The target is a type II toxin-antitoxin system RelE/ParE family toxin from Brevundimonas.

Target sequence: MNIEFAQRALQDMRAQTDFIAGDKPGAALMVASRIESSIRNLSEFPNLGRAGSRAGTRELRVPKTPFIVVYRIAKSKVVILRIRHAAQNWR

Starting nanobody, numbered sequentially along the chain: QVQLQESGGGLVMTGGSLRLSCAVSGRNIDAYIIAWFRQAPGKEREFVSGMDLKLGWTYSADSVKDRFTISRDKTKNTVYLQMNSLKPEDTAVYYCAALPSSQWPSVPDPSAADYWGQGTQVTVSS

All structures and binding effects described here were computed, and none was measured.

## Design 1: W57F

When W57F was introduced into the starting nanobody, predicted binding was essentially unchanged, and the mutation was not kept. The binder's Trp57, in CDR2, lay against the target's strand residues Ile3 and Phe5 and helix residues Glu36, Ile39 and Arg40. Phenylalanine reached all five, suggesting that a smaller aromatic ring sufficed here, although the binder's framework residue Asp62 lost its backbone hydrogen bond to the target's Gln7.

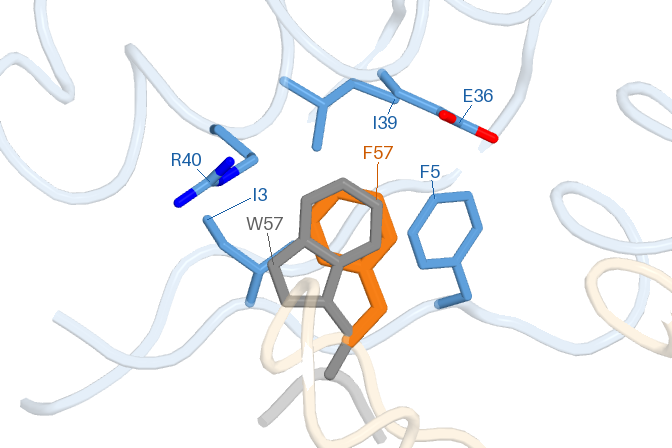
W57F beside target Ile3, Phe5, Glu36, Ile39 and Arg40, with the old side chain gray, the new one orange and target residues blue. Here and below, any dashes link polar atoms that lie close in one sampled model; the text counts only contacts that most of the models share.

## Design 2: L55W

According to the prediction, the L55W variant bound better than the starting nanobody, and it became the best design so far. In CDR2, Leu55 had only grazed the target's Arg40, whereas tryptophan packed against it. A broad aromatic ring suits arginine's long chain and flat, charged tip, which may explain the gain. Elsewhere, the binder's Pro105 gained a backbone hydrogen bond to target Arg14, while Asp62 lost its bond to Gln7.

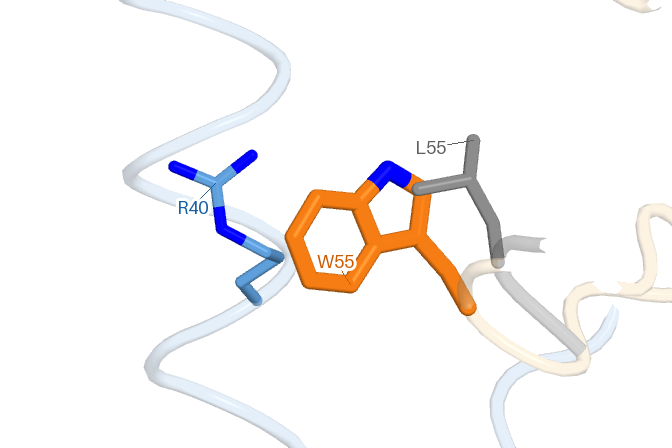
L55W beside target Arg40.

## Design 3: T58D

Under T58D, the predicted interface became far weaker than in the best design so far, and the mutation was dropped. Thr58 in CDR2 had formed backbone-to-backbone hydrogen bonds with the target's Ile3 and Phe5, as paired strands do. The variant could not be placed reliably on the target. Aspartate favors strands less than threonine does and would bring negative charge near the target's Glu4, and either effect could have contributed.

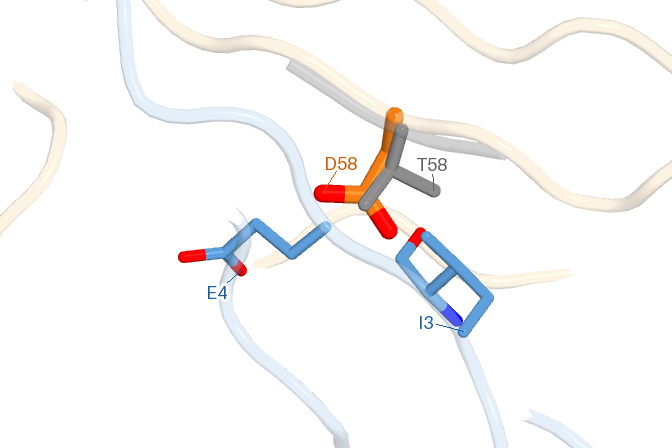
T58D laid onto the earlier design's pose, with target Ile3 and Glu4.

## Design 4: Y59E

Introducing Y59E into the best design so far greatly weakened predicted binding, so it was discarded. The CDR2 residue Tyr59 had rested on the target's Phe5 and Leu10, but with glutamate no dependable binding arrangement emerged. Replacing a ring with a charged group beside these hydrophobic residues probably sacrificed packing and made the site costly to bury.

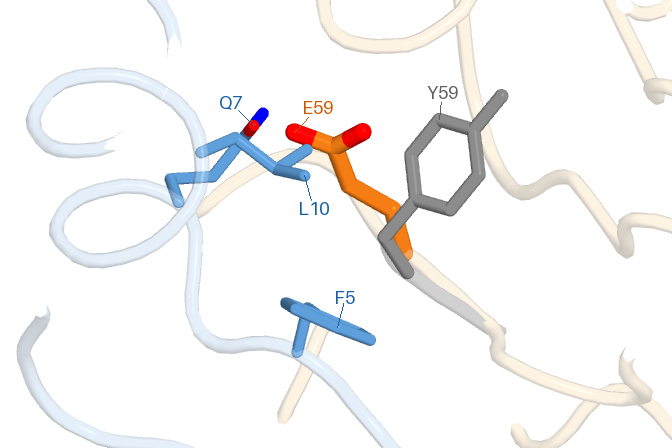
Y59E laid onto the earlier design's pose, with target Phe5, Gln7 and Leu10.

## Design 5: T58E

The T58E variant was predicted to bind worse than the best design so far and was set aside. Glu58 preserved threonine's backbone pairing and added a hydrogen bond to the target's Asn2 and a salt bridge to its Lys77, but pressed against the like-charged Glu4. The binder shifted: its Trp104 left target Phe5 and Leu10 for Thr17 and Ala32, and Pro105 lost its bond to Arg14. Repulsion from Glu4 would fit the results for both acidic replacements.

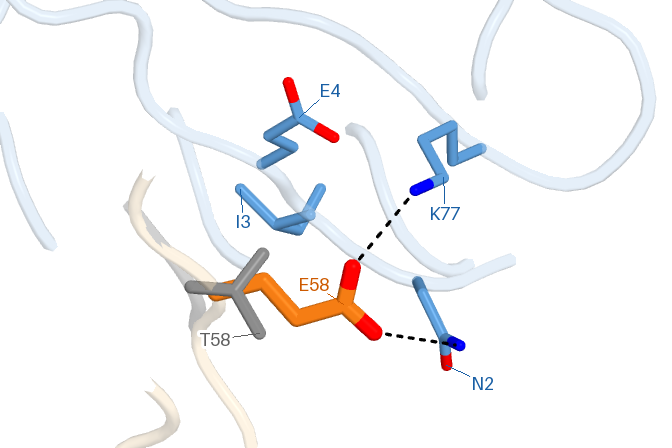
T58E with target Asn2, Ile3, Glu4 and Lys77.

## Design 6: P108D

With P108D, the modelled interface became stronger, and this variant took over as the best design so far. Pro108 in CDR3 had made no lasting contact, whereas aspartate formed a salt bridge with the target's Arg14. Giving that arginine a polar partner plausibly helped. The binder's Trp55 also gained a hydrogen bond to target Glu36, and Tyr59 extended its packing to Ala6 and Gln7.

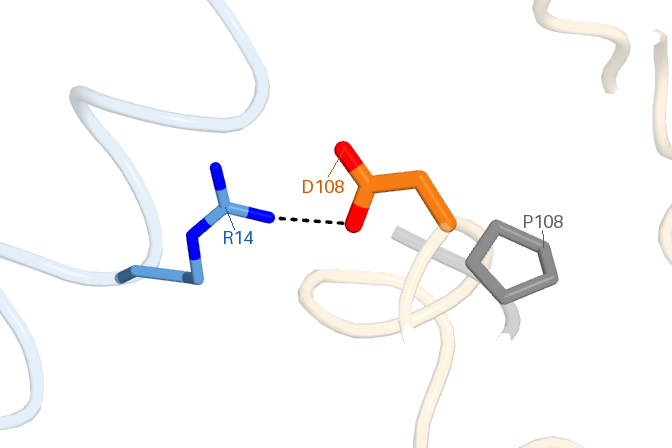
P108D beside target Arg14.

## Design 7: W57F

When W57F was introduced into the best design so far, now carrying L55W and P108D, predicted binding weakened, and the mutation was not kept. Phe57 retained the target's Ile3, Phe5 and Arg40 but missed Glu36 and Ile39. The binder's Trp55 and Tyr59 lost their newly gained contacts, and added backbone bonds from Ser60 and Asp62 apparently did not compensate. A mutation tolerated in one background can therefore be costly in another.

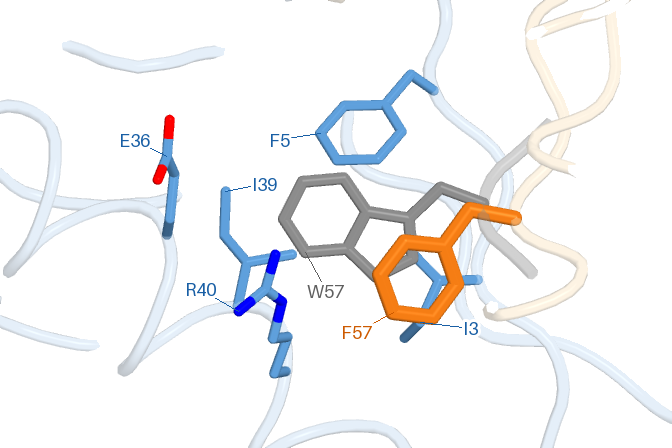
W57F with target Ile3, Phe5, Glu36, Ile39 and Arg40.

## Design 8: W104A

According to the prediction, W104A bound worse than the best design so far, so tryptophan stayed. In CDR3, Trp104 had covered the target's Phe5 and Leu10, while alanine merely brushed Leu10. A lone methyl group probably left too much of this hydrophobic patch uncovered. The binder's Tyr59 also lost contact with target Ala6 and Gln7, although Ser60 and Asp62 gained backbone bonds.

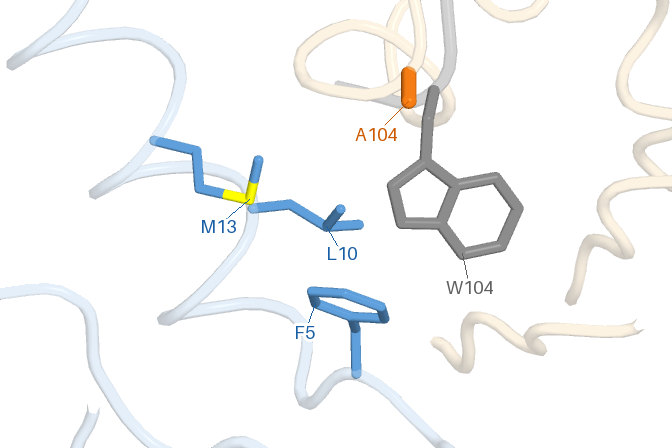
W104A with target Phe5, Leu10 and Met13.

## Design 9: P105D

Under P105D, the computed interface became weaker than in the best design so far, and the mutation was dropped. Pro105 in CDR3 had packed against the target's Met13 and Arg14. Aspartate kept the packing and backbone hydrogen bond with Arg14, but lost Met13 and formed no salt bridge. Proline's nonpolar ring likely suited the methionine better and may also have steadied the loop.

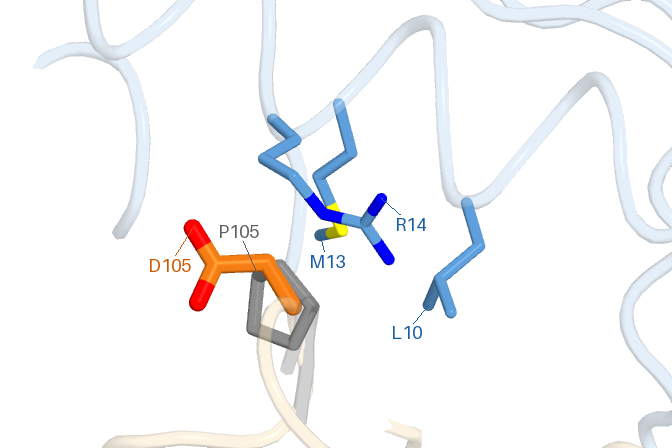
P105D with target Leu10, Met13 and Arg14.

## Design 10: S106N

Adding S106N to the best design so far left predicted binding about the same, and it was not adopted. Ser106 in CDR3 had no persistent contact, and asparagine only skimmed the target's Arg14. Exchanging small polar residues at the rim of the interface seemed to matter little.

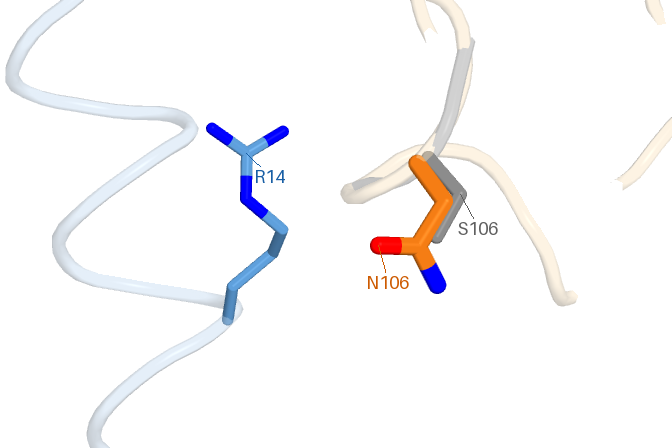
S106N beside target Arg14.

## Design 11: Y59K

The Y59K variant was expected to bind worse than the best design so far and was discarded. Like tyrosine, lysine touched the target's Phe5, Ala6, Gln7 and Leu10. It also hydrogen-bonded to Gln7, as did the binder's Asp108. These added bonds did not account for the decline, but a flexible, charged chain may cover a hydrophobic surface less well than a ring.

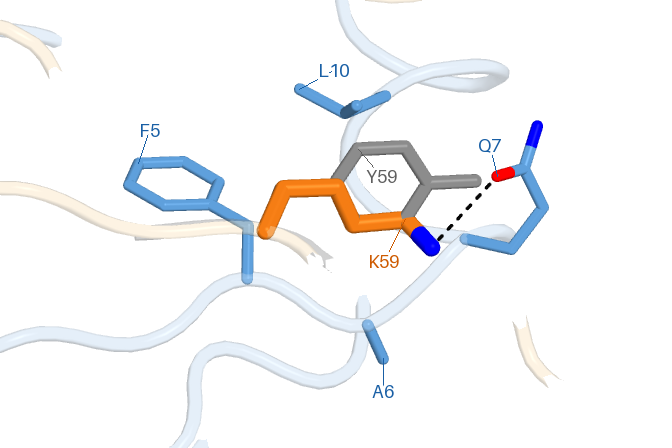
Y59K with target Phe5, Ala6, Gln7 and Leu10.

## Design 12: Y59R

Under Y59R, the predicted interface became much weaker than in the best design so far, so tyrosine stayed. Arginine hydrogen-bonded to the target's Gln7 and packed on Gln7 and Leu10, but gave up Phe5 and Ala6. Together with the glutamate and lysine results, this suggested that charge of either sign was a poor substitute for aromatic packing here.

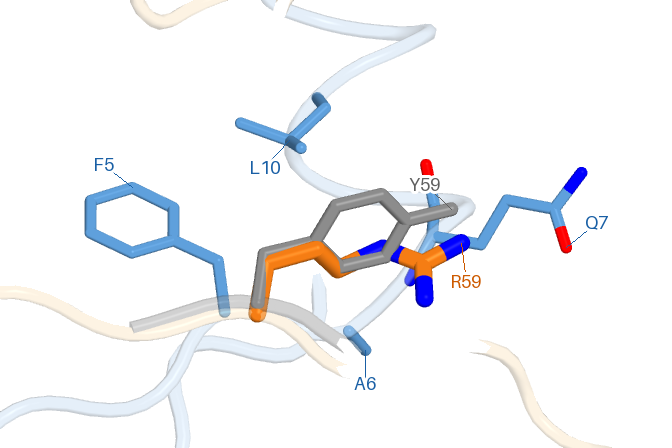
Y59R with target Phe5, Ala6, Gln7 and Leu10.

## Design 13: W104L

When W104L was introduced into the best design so far, predicted binding weakened, and the mutation was set aside. Leucine kept the target's Leu10 and reached Met13 but, like alanine, lost Phe5. The binder's Tyr59 again slipped off target Ala6 and Gln7. Hydrophobicity alone seemed insufficient, perhaps because spanning Phe5 and Leu10 took a larger side chain.

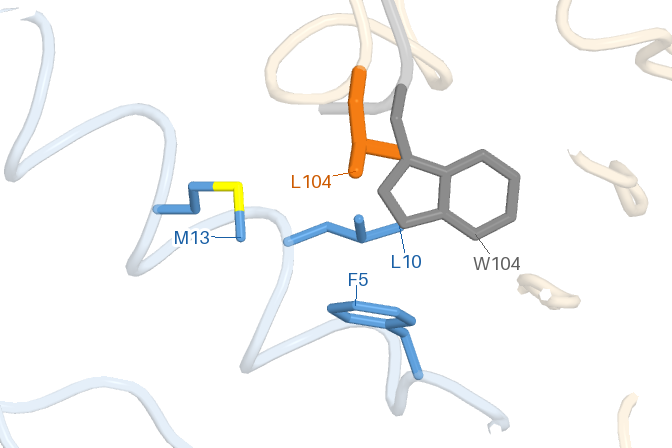
W104L with target Phe5, Leu10 and Met13.

## Design 14: W57L

According to the prediction, W57L bound far worse than the best design so far, and it was dropped. Leucine lost the target's Glu36 and Ile39, and the binder's Trp55 and Tyr59 lost contacts too, despite gains by Thr58 and Ser60 along the target's strand. Phenylalanine had suffered the same losses in this background, so they did not explain the steeper decline. Lacking a flat aromatic face may have cost leucine more.

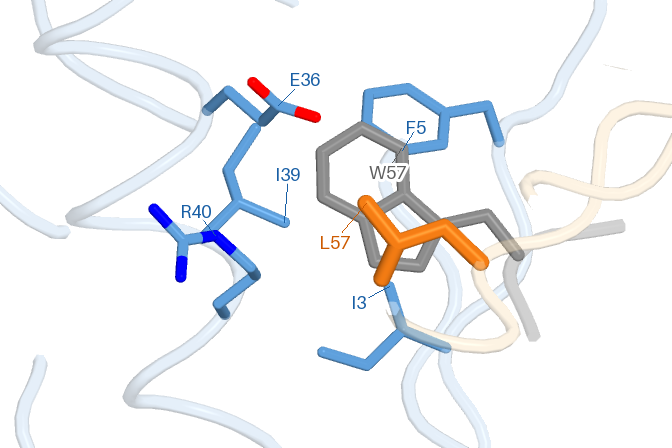
W57L with target Ile3, Phe5, Glu36, Ile39 and Arg40.

## Design 15: D108N

With D108N, the modelled interface became neither stronger nor weaker than in the best design so far, which kept its aspartate. Asparagine replaced the salt bridge to the target's Arg14 with a hydrogen bond. The earlier gain at this position therefore seemed not to require a negative charge.

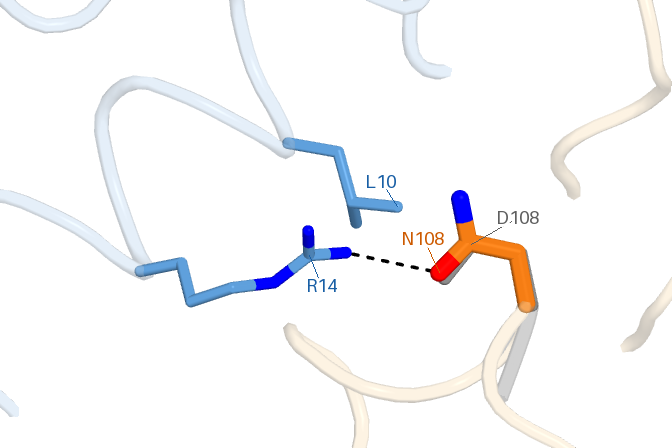
D108N with target Leu10 and Arg14.

## Design 16: Y59F

Introducing Y59F improved predicted binding, making this variant the best design so far. Phenylalanine, which lacks tyrosine's hydroxyl, kept the target's Phe5 and Leu10 while releasing Ala6 and Gln7. The binder's Trp104 gained packing on target Met13 and a hydrogen bond to Glu36, as Trp55 lost its own bond to Glu36, and Asp62 regained its backbone bond to Gln7. A wholly nonpolar ring probably suited this patch, consistent with the charged replacements, though the neighboring adjustments may have contributed.

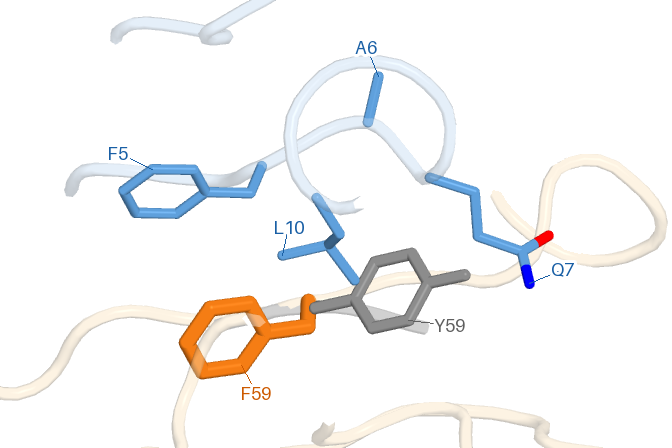
Y59F with target Phe5, Ala6, Gln7 and Leu10.

## Design 17: S106Y

The S106Y variant was predicted to bind about as well as the best design so far and was not adopted. Serine had scarcely reached the target's Arg14, whereas tyrosine packed against it and hydrogen-bonded to the target's Asp18. These extra contacts brought no clear gain, possibly because water competes for them at the rim.

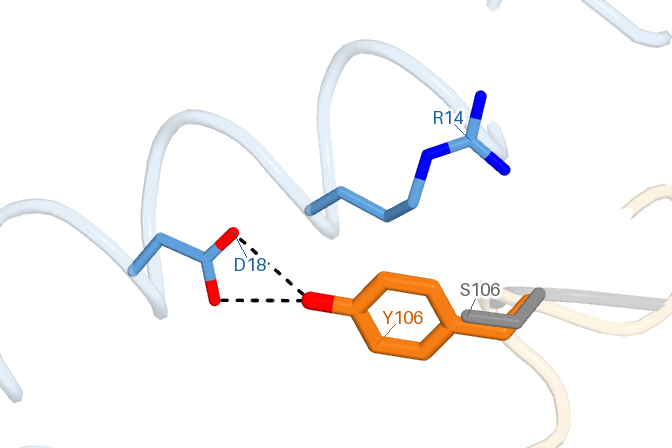
S106Y with target Arg14 and Asp18.

## Design 18: D108E

Under D108E, the computed interface stayed about as strong as in the best design so far, so aspartate remained. Both residues formed a salt bridge with the target's Arg14 and a hydrogen bond to its Gln7. The longer glutamate also packed on Gln7 and Leu10 without evident benefit, suggesting that the polar contact mattered more than length.

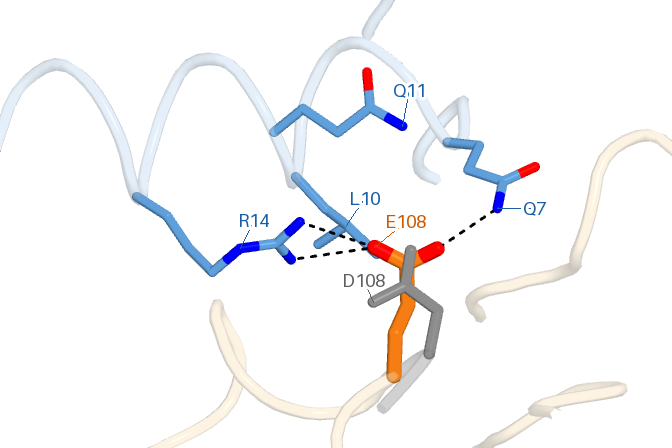
D108E with target Gln7, Leu10, Gln11 and Arg14.

## The final design and the target's preferences

The best design overall was design 16, carrying L55W, P108D and Y59F. It was predicted to bind far better than the starting nanobody, with a confidently modelled interface.

Final sequence: QVQLQESGGGLVMTGGSLRLSCAVSGRNIDAYIIAWFRQAPGKEREFVSGMDLKWGWTFSADSVKDRFTISRDKTKNTVYLQMNSLKPEDTAVYYCAALPSSQWPSVDDPSAADYWGQGTQVTVSS

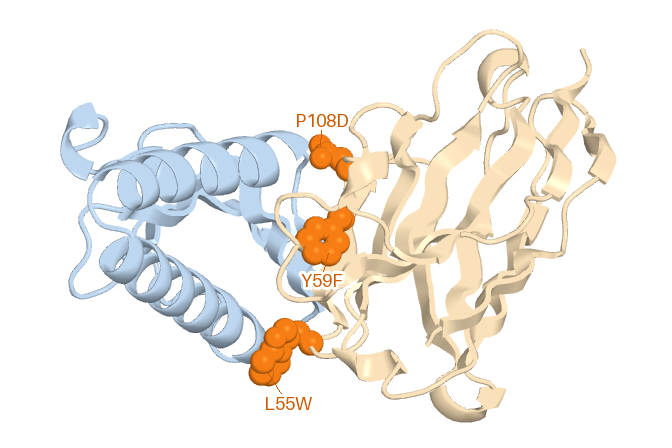
The final complex, with the target pale blue, the binder pale orange and side chains that differ from the start shown as orange spheres.

The predictions favored aromatic coverage of the target's hydrophobic surface. The binder's Trp57 spanned target Ile3, Phe5, Glu36, Ile39 and Arg40, with Trp55 also on Arg40. Its Phe59 and Trp104 shared target Phe5 and Leu10, supported by Val107 on Leu10 and Pro105 on Met13.

Around this core, the binder's Thr58 and Ser60 paired with the target's strand through their backbones. Position 108 favored a polar partner for target Arg14, with aspartate, asparagine and glutamate performing similarly, while position 106 was indifferent to the changes tried.

The predictions argued against smaller side chains at binder positions 57 and 104 in the improved background, acidic residues at 58 near target Glu4, charge at 59, and aspartate in place of Pro105. Extra hydrogen bonds generally did not make up for lost hydrophobic packing.